Designing a minibinder for a universal stress protein

The target is a universal stress protein from Nitrospirota.

Target sequence: MTPRRILVATDFSECSNDAIESAVGLAACFSAELFLLHVFEPPFYTLEGREARIHPEVDRWVRELREKESKKLDGKVEAVKRQGVNVRPYFKEGSPLVEILKVAEEIGADLVVLGTHGRTGMDRFVMGSVAERVTRKAPCSVLIIREKHPGGG

Starting binder sequence: MVIIRISKDGEVEITDKEEPERYFKEHTVEDIIKILKVAMPQKIPITLVANPRSPEDIEELRRRLKELAQ

Computed backbone of the complex, before any changes:
Amino acid sequence: MTPRRILVATDFSECSNDAIESAVGLAACFSAELFLLHVFEPPFYTLEGREARIHPEVDRWVRELREKESKKLDGKVEAVKRQGVNVRPYFKEGSPLVEILKVAEEIGADLVVLGTHGRTGMDRFVMGSVAERVTRKAPCSVLIIREKHPGGG
Amino acid sequence: MVIIRISKDGEVEITDKEEPERYFKEHTVEDIIKILKVAMPQKIPITLVANPRSPEDIEELRRRLKELAQ
Repeated sequence: MTPRRILVATDFSECSNDAIESAVGLAACFSAELFLLHVFEPPFYTLEGREARIHPEVDRWVRELREKESKKLDGKVEAVKRQGVNVRPYFKEGSPLVEILKVAEEIGADLVVLGTHGRTGMDRFVMGSVAERVTRKAPCSVLIIREKHPGGG
Repeated sequence: MVIIRISKDGEVEITDKEEPERYFKEHTVEDIIKILKVAMPQKIPITLVANPRSPEDIEELRRRLKELAQ
């Protein structure tokens, strides 16, 4: 079955940018629709397993951060559109693993494209754990793009 | 399903992993090769997890992947 719906996730890292480049090439190659997903992970939400009592200044800072990341996603989507690819944004909040799998199921993805290293880069031995766990649970084929820059192996 | 790894040195490894409880959309040998060819020119290590249609397609993949490895 030829891929028609390609999901790519970004955390705005260089590795996720490499994943986007590959996904754009694939979407063009297969004349597929590209779905560009960002999962916002709100800080401080995991304290004690409940929504913590948040000081108003922290809550405002979290909302400002969410807005900044939403604008970054819009910029990536516009850049992809300028390359002539049919792309739709998905902005989700929560755990990257959970949200990537949910969106892949929701859109009927034929292929998921991910980078192996996120924003920190130093979490490589944390097993690129989102990417690895997605490969084990995804409802479709998964392409993992590893970092091409020094520091990774 | 198969796990195809291409290292930054261009070496290709294919592992046939039998997971009968995990079924997902099958791809043809041609589509799998095309995915890899689009991803490889960036000269970065890649891993593709895919579901070929048959054991015969797995053997065809092994042959085609040797050609990709030079």

Every structure and binding outcome here comes from computational prediction, not from measurement.

1. Q: How does Leu48→Val in the binder alter its interaction with the target? A: The predicted interaction is greatly diminished. In the parent (the best design so far, here the starting binder), Leu48 sits in the third strand and rests against target Leu143. The variant cannot be placed on the target with confidence. Valine is also hydrophobic, but it is shorter and may not reach its partner. The parent keeps Leu48.

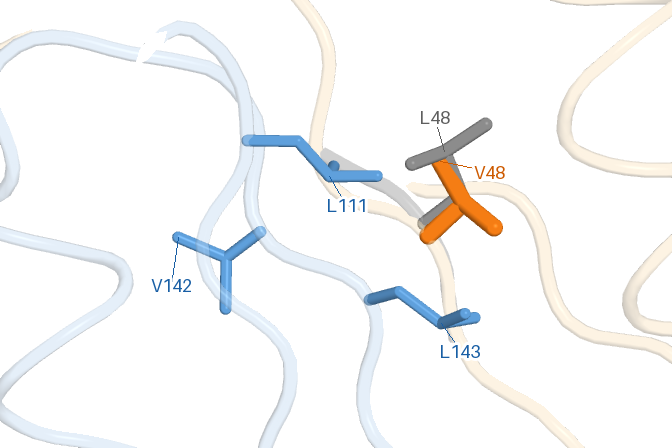
Leu48→Val is shown with the old side chain in gray, the new one in orange, and target Leu111, Val142 and Leu143 in blue. Dashes in these pictures mark polar contacts in a single prediction; some don't hold up in repeat predictions, and the text doesn't count them.

2. Q: Could Leu48→Ala cost the binder some of its grip on the target? A: Yes, the predicted grip loosens sharply. Alanine leaves only a methyl group where leucine meets target Leu143, and again no reliable binding arrangement emerges. Both smaller residues fare badly, which suggests that this spot needs leucine's reach or shape. The edit is dropped.

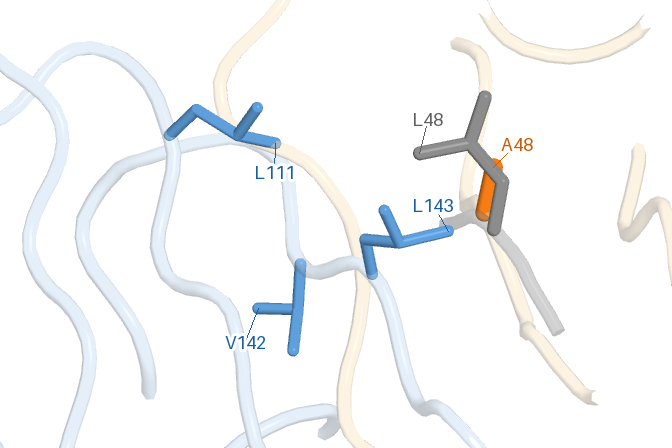
Leu48→Ala is overlaid on the parent's pose, beside target Leu111, Val142 and Leu143.

3. Q: Does Arg22→Thr raise binding? A: It doesn't; predicted binding is about flat. From a binder loop, Arg22 hydrogen-bonds to the backbone of target Thr135, Arg136 and Ala138, while threonine finds no lasting partner. Binder Ala39 also loses target Leu143. New contacts may compensate: binder Lys25 engages target Pro139 and Cys140, and binder Ile35 reaches target Leu111. Arg22 stays.

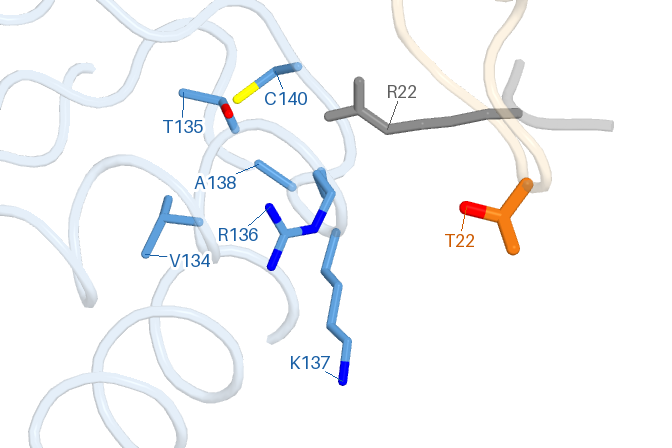
Arg22→Thr appears with target Thr135, Arg136, Lys137 and Ala138.

4. Q: Does Asp31→Glu weaken binding? A: Yes, predicted binding is far weaker. Asp31, in the binder's first helix, hydrogen-bonds to target Thr2 and fits against Thr2, Pro3 and Phe30. The variant has no dependable placement. Glutamate keeps the charge but adds a methylene group, so the likely problem is length in a closely fitted site. The parent is unchanged.

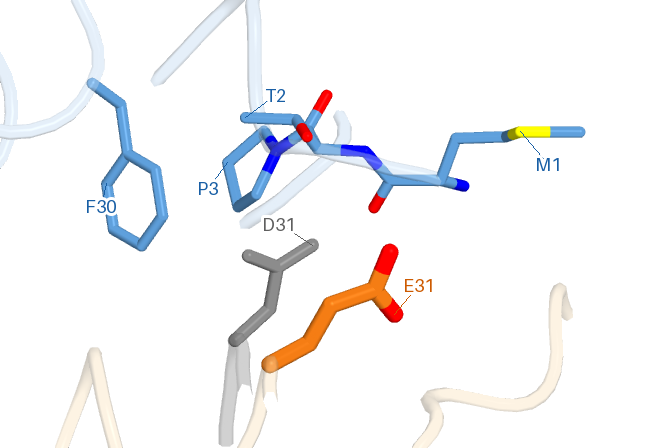
Asp31→Glu is shown near target Met1, Thr2, Pro3 and Phe30.

5. Q: What happens to affinity when Val38→Asp is introduced into the binder? A: Predicted affinity falls steeply. Val38, also in the first helix, lies against Gly25, Leu26 and Cys29 of a target helix. With aspartate, the binder's position becomes uncertain, probably because burying a charge against this largely nonpolar surface is costly. Val38 is retained.

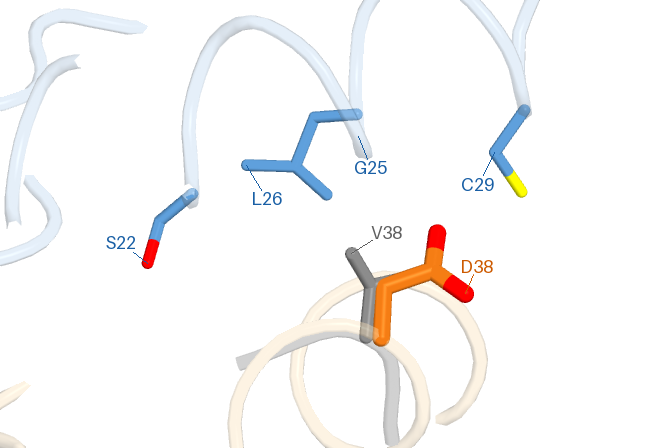
Val38→Asp is overlaid on the parent's pose, beside target Ser22, Gly25, Leu26 and Cys29.

6. Q: Is binding better after His27→Met, or not? A: Better, yes, in the prediction. His27, in a binder loop, touches target Met1 and hydrogen-bonds to target Ser141. Methionine gives up these interactions and packs against Ser141 instead. Binder Ile35 gains target Leu143 as binder Ala39 loses it, and binder Lys25 bonds to the backbone of target Ala109, though it also nears the like-charged target Arg5. The flexible, nonpolar side chain may let the surrounding interface settle more comfortably. This variant becomes the parent.

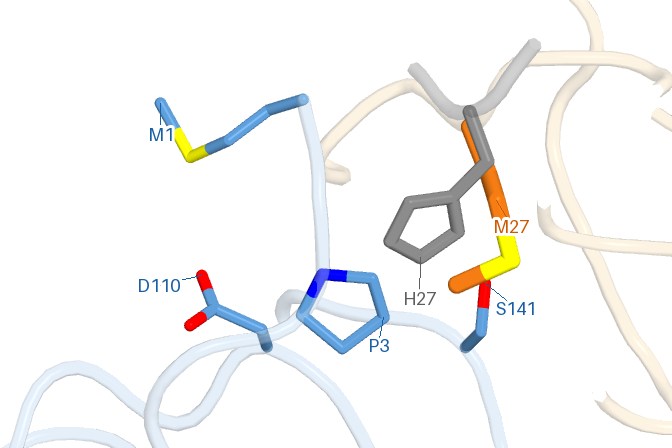
His27→Met appears with target Met1, Pro3, Asp110 and Ser141.

7. Q: How does Lys43→Trp alter the interaction with the target? A: The predicted interaction is diminished. Lys43, in a binder loop, only grazes target Lys148, whereas tryptophan lies against it. Elsewhere, binder Lys25 moves away from target Arg5 and loses its bond to target Ala109, and binder Ile46 loses contact with target Leu143. Accommodating the bulky ring may cost more than its local contact returns. The edit is discarded.

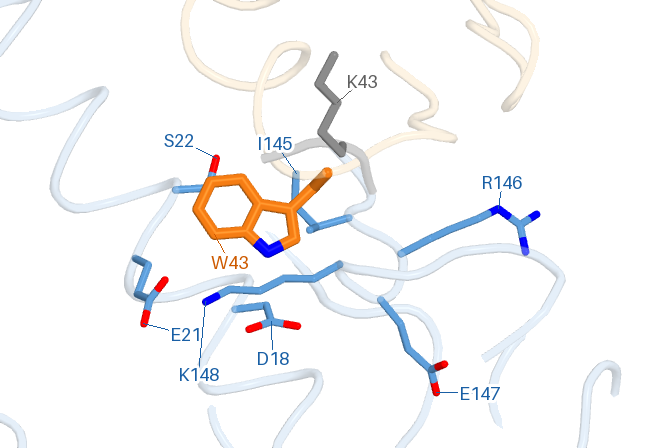
Lys43→Trp is shown with target residues including Asp18, Glu21 and Lys148.

8. Q: Could Ile35→Val cost the binder some of its grip? A: No, the modelled grip stays much as before. Ile35, in the binder's first helix, meets a hydrophobic patch formed by target Leu26, Phe30, Leu111 and Leu143. Valine loses Leu111 but keeps the rest, which seems to be enough. The parent retains Ile35.

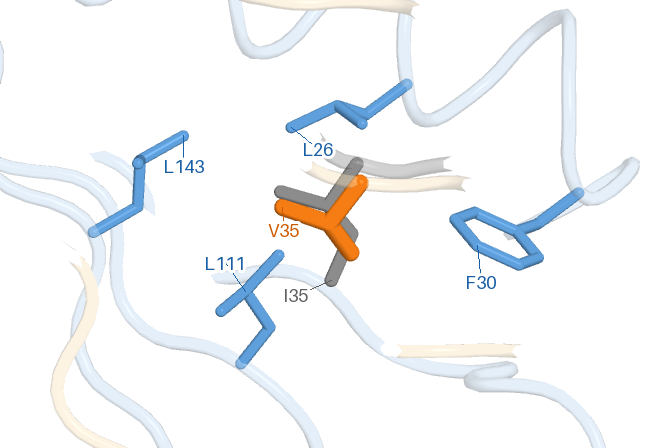
Ile35→Val appears with target Leu26, Phe30, Leu111 and Leu143.

9. Q: Does Thr28→Phe raise binding? A: It doesn't; computed binding is essentially flat. Thr28, in a binder loop, hardly reaches target Met1, while phenylalanine leans on it. Binder Lys25 also leaves the vicinity of target Arg5. Chain ends are often mobile, so covering Met1 may be worth little. The edit is not kept.

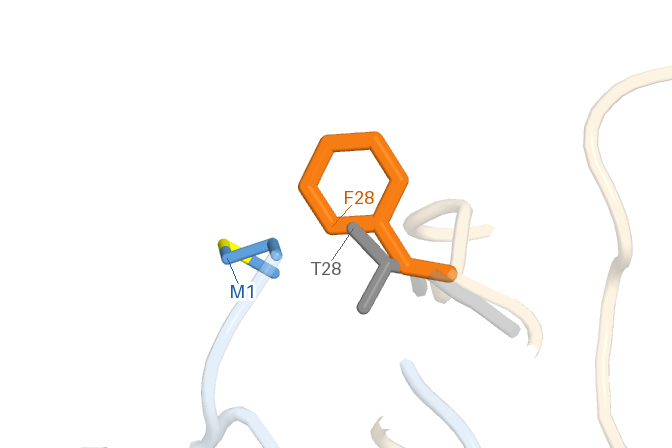
Thr28→Phe is shown beside target Met1.

10. Q: Does Phe24→Met weaken binding? A: No, predicted binding looks unaffected. Phe24, in a binder loop, covers target Pro139, Cys140 and Ser141. Methionine holds on to Pro139 and Cys140, and binder Lys25 again moves away from target Arg5. A sizeable nonpolar side chain apparently serves here without being aromatic. Phe24 stays in the parent.

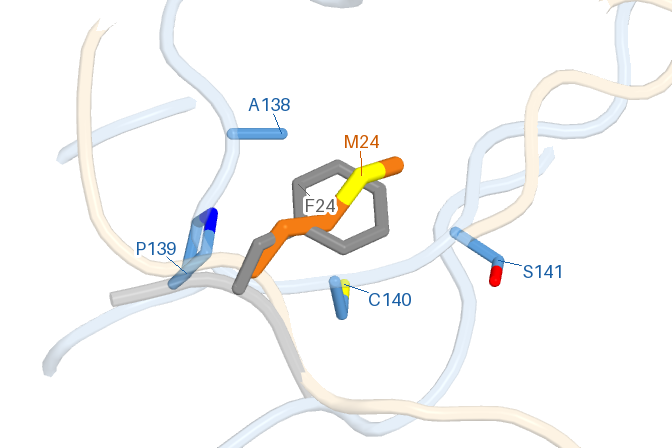
Phe24→Met appears with target Ala138, Pro139, Cys140 and Ser141.

11. Q: What happens to affinity when Ile44→Asn is introduced? A: Predicted affinity rises. Ile44, in the loop before the binder's third strand, is a nonpolar residue lying among the target's charged Asp18, Arg146 and Lys148. Asparagine hydrogen-bonds to Asp18 and the Arg146 backbone, while touching target Ile145 and Lys148. Binder Gln42 also gains bonds to the backbone of target Asp18 and Ser22, and binder Asp31 gains a bond to target Thr2. An amide can both donate and accept hydrogen bonds, which probably suits this polar site. The variant becomes the parent, carrying both Met27 and Asn44.

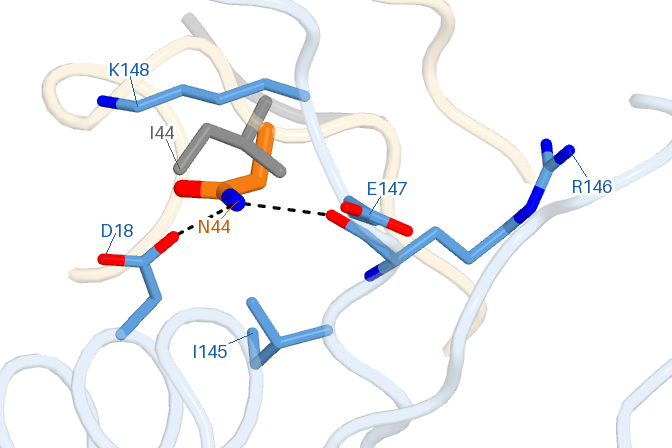
Ile44→Asn is shown with target Asp18, Ile145, Arg146, Glu147 and Lys148.

12. Q: Is binding better after Gln42→Arg, or not? A: Not better; it is predicted to be about unchanged. Gln42, in the binder's first helix, hydrogen-bonds to target Ser22 and to the backbone of Asp18 and Ser22. Arginine exchanges these bonds for a salt bridge with Asp18, while still resting on target Glu21 and Ser22. The trade appears even, and Gln42 remains.

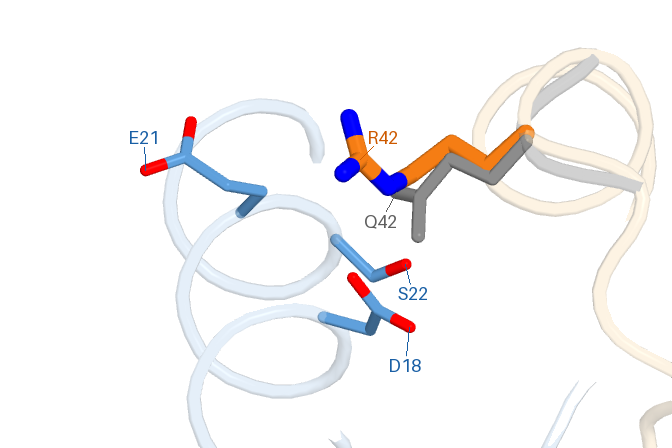
Gln42→Arg appears with target Asp18, Glu21 and Ser22.

13. Q: How does Val49→Ile alter the interaction with the target? A: It leaves the predicted interaction largely unaltered. In the binder's third strand, either residue touches target Thr135 and pairs its backbone with that of target Val142. Both are β-branched and well suited to strands, and the extra carbon finds no new partner. The parent keeps Val49.

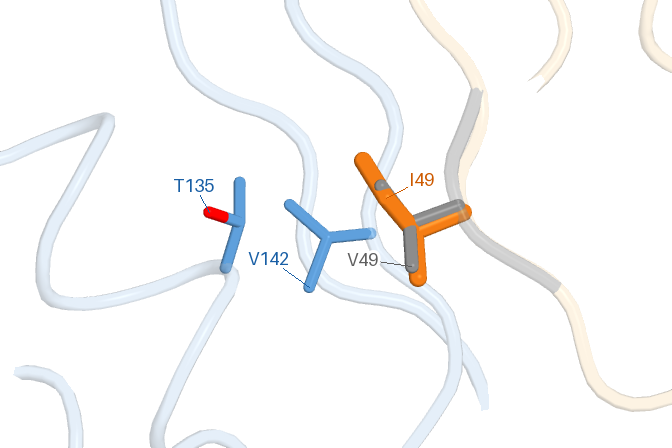
Val49→Ile is shown beside target Thr135 and Val142.

14. Q: Could Ala39→Val cost the binder some of its grip? A: No, the expected grip stays about as before. Ala39, in the binder's first helix, only brushes target Ser22, Leu143 and Ile145. Valine makes fuller contact with target Ser22 and Leu26, but binder Ile35 loses target Leu143. Gain and loss may cancel, and the edit is left out.

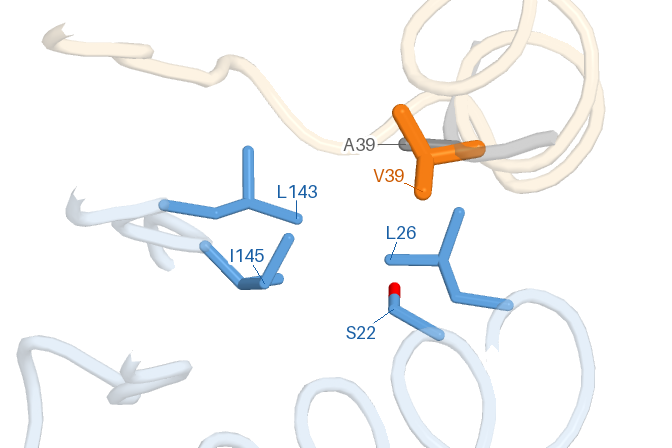
Ala39→Val appears with target Ser22, Leu26, Leu143 and Ile145.

15. Q: Does Glu26→Arg raise binding? A: It doesn't; predicted binding is roughly level. Glu26, in a binder loop, scarcely meets target Met1. Arginine bonds to it backbone to backbone, which needs no particular charge. Meanwhile, binder Arg22, Lys25 and Asp31 lose contacts with target Lys137, Gly108 and Pro3, respectively. Side-chain charge seems to matter little here, and Glu26 stays.

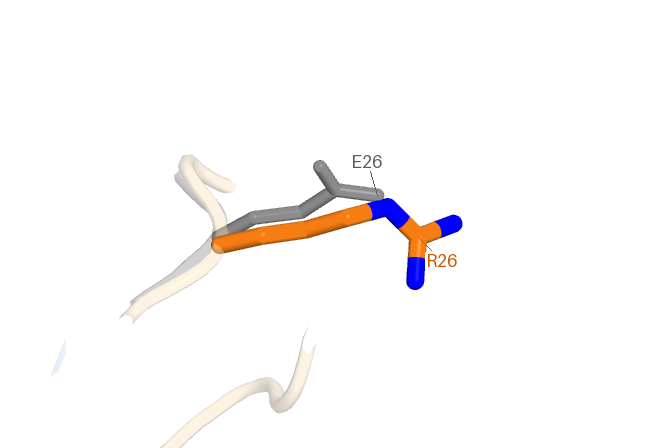
Glu26→Arg is shown with no target residue near enough to draw.

16. Q: Does Gln42→Phe weaken binding? A: No, computed binding looks unaffected. Phenylalanine gives up glutamine's hydrogen bonds to target Asp18 and Ser22, but still rests on Glu21 and Ser22 and bonds through its backbone to target Lys148. Binder Lys25 gains a backbone bond with target Pro139, while binder Asp31 loses a bond to target Thr2. Glutamine, arginine and phenylalanine share the packing and the Lys148 bond, which may be why they fare alike. The parent is unchanged.

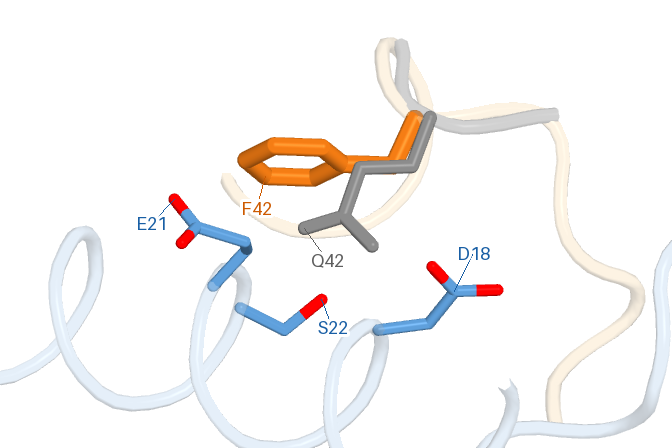
Gln42→Phe appears with target Asp18, Glu21 and Ser22.

17. Q: What happens to affinity when Lys25→Gln is introduced? A: Predicted affinity holds about steady. Lys25, in a binder loop, forms a salt bridge with target Asp110 and bonds to the backbone of target Gly108 and Ala109. Glutamine abandons these and touches target Met1, and binder Asp31 loses target Pro3. The contacts do not explain why this costs so little. Lys25 is retained.

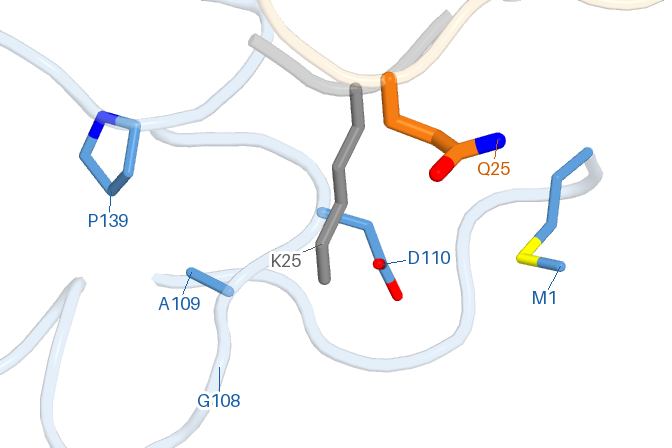
Lys25→Gln is shown with target Met1, Gly108, Ala109, Asp110 and Pro139.

The best design overall carries His27→Met and Ile44→Asn. It has a confidently modelled interface and is predicted to bind far better than the starting binder.

Final binder sequence: MVIIRISKDGEVEITDKEEPERYFKEMTVEDIIKILKVAMPQKNPITLVANPRSPEDIEELRRRLKELAQ

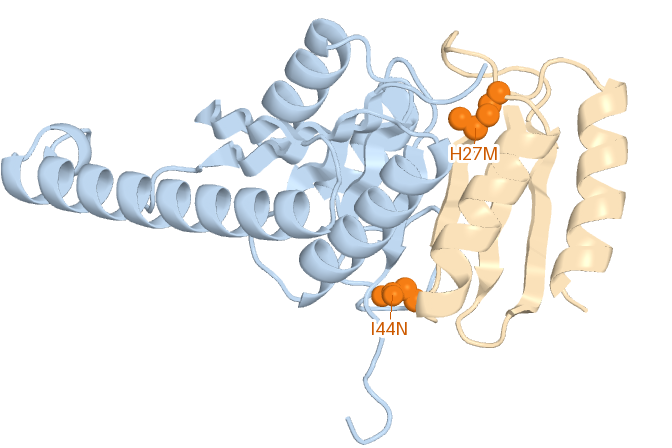
The whole final complex shows the target in pale blue and the binder in pale orange, with the edited side chains, Met27 and Asn44, as orange spheres.

The predictions favor a binder that lays a strand along the target's strand and a helix over the neighboring hydrophobic patch. Binder Pro45, Thr47 and Val49 make backbone hydrogen bonds with target Arg146, Ile144 and Val142, respectively, while binder Leu48 rests on target Leu143. On the binder's helix, they favor aspartate at 31, isoleucine or valine at 35, and nonpolar valine at 38. In its loops, they prefer flexible methionine to histidine at 27, and hydrogen-bonding asparagine to isoleucine at 44. Either phenylalanine or methionine at 24 covers target Pro139 and Cys140.

Binder positions 22, 25, 26, 28, 39, 42 and 49 accept the replacements tried without clear predicted gain, even where a contact is added. The edits to avoid, according to the predictions, are shortening Leu48, lengthening Asp31, placing a negative charge at 38 and, less severely, putting a bulky tryptophan at 43.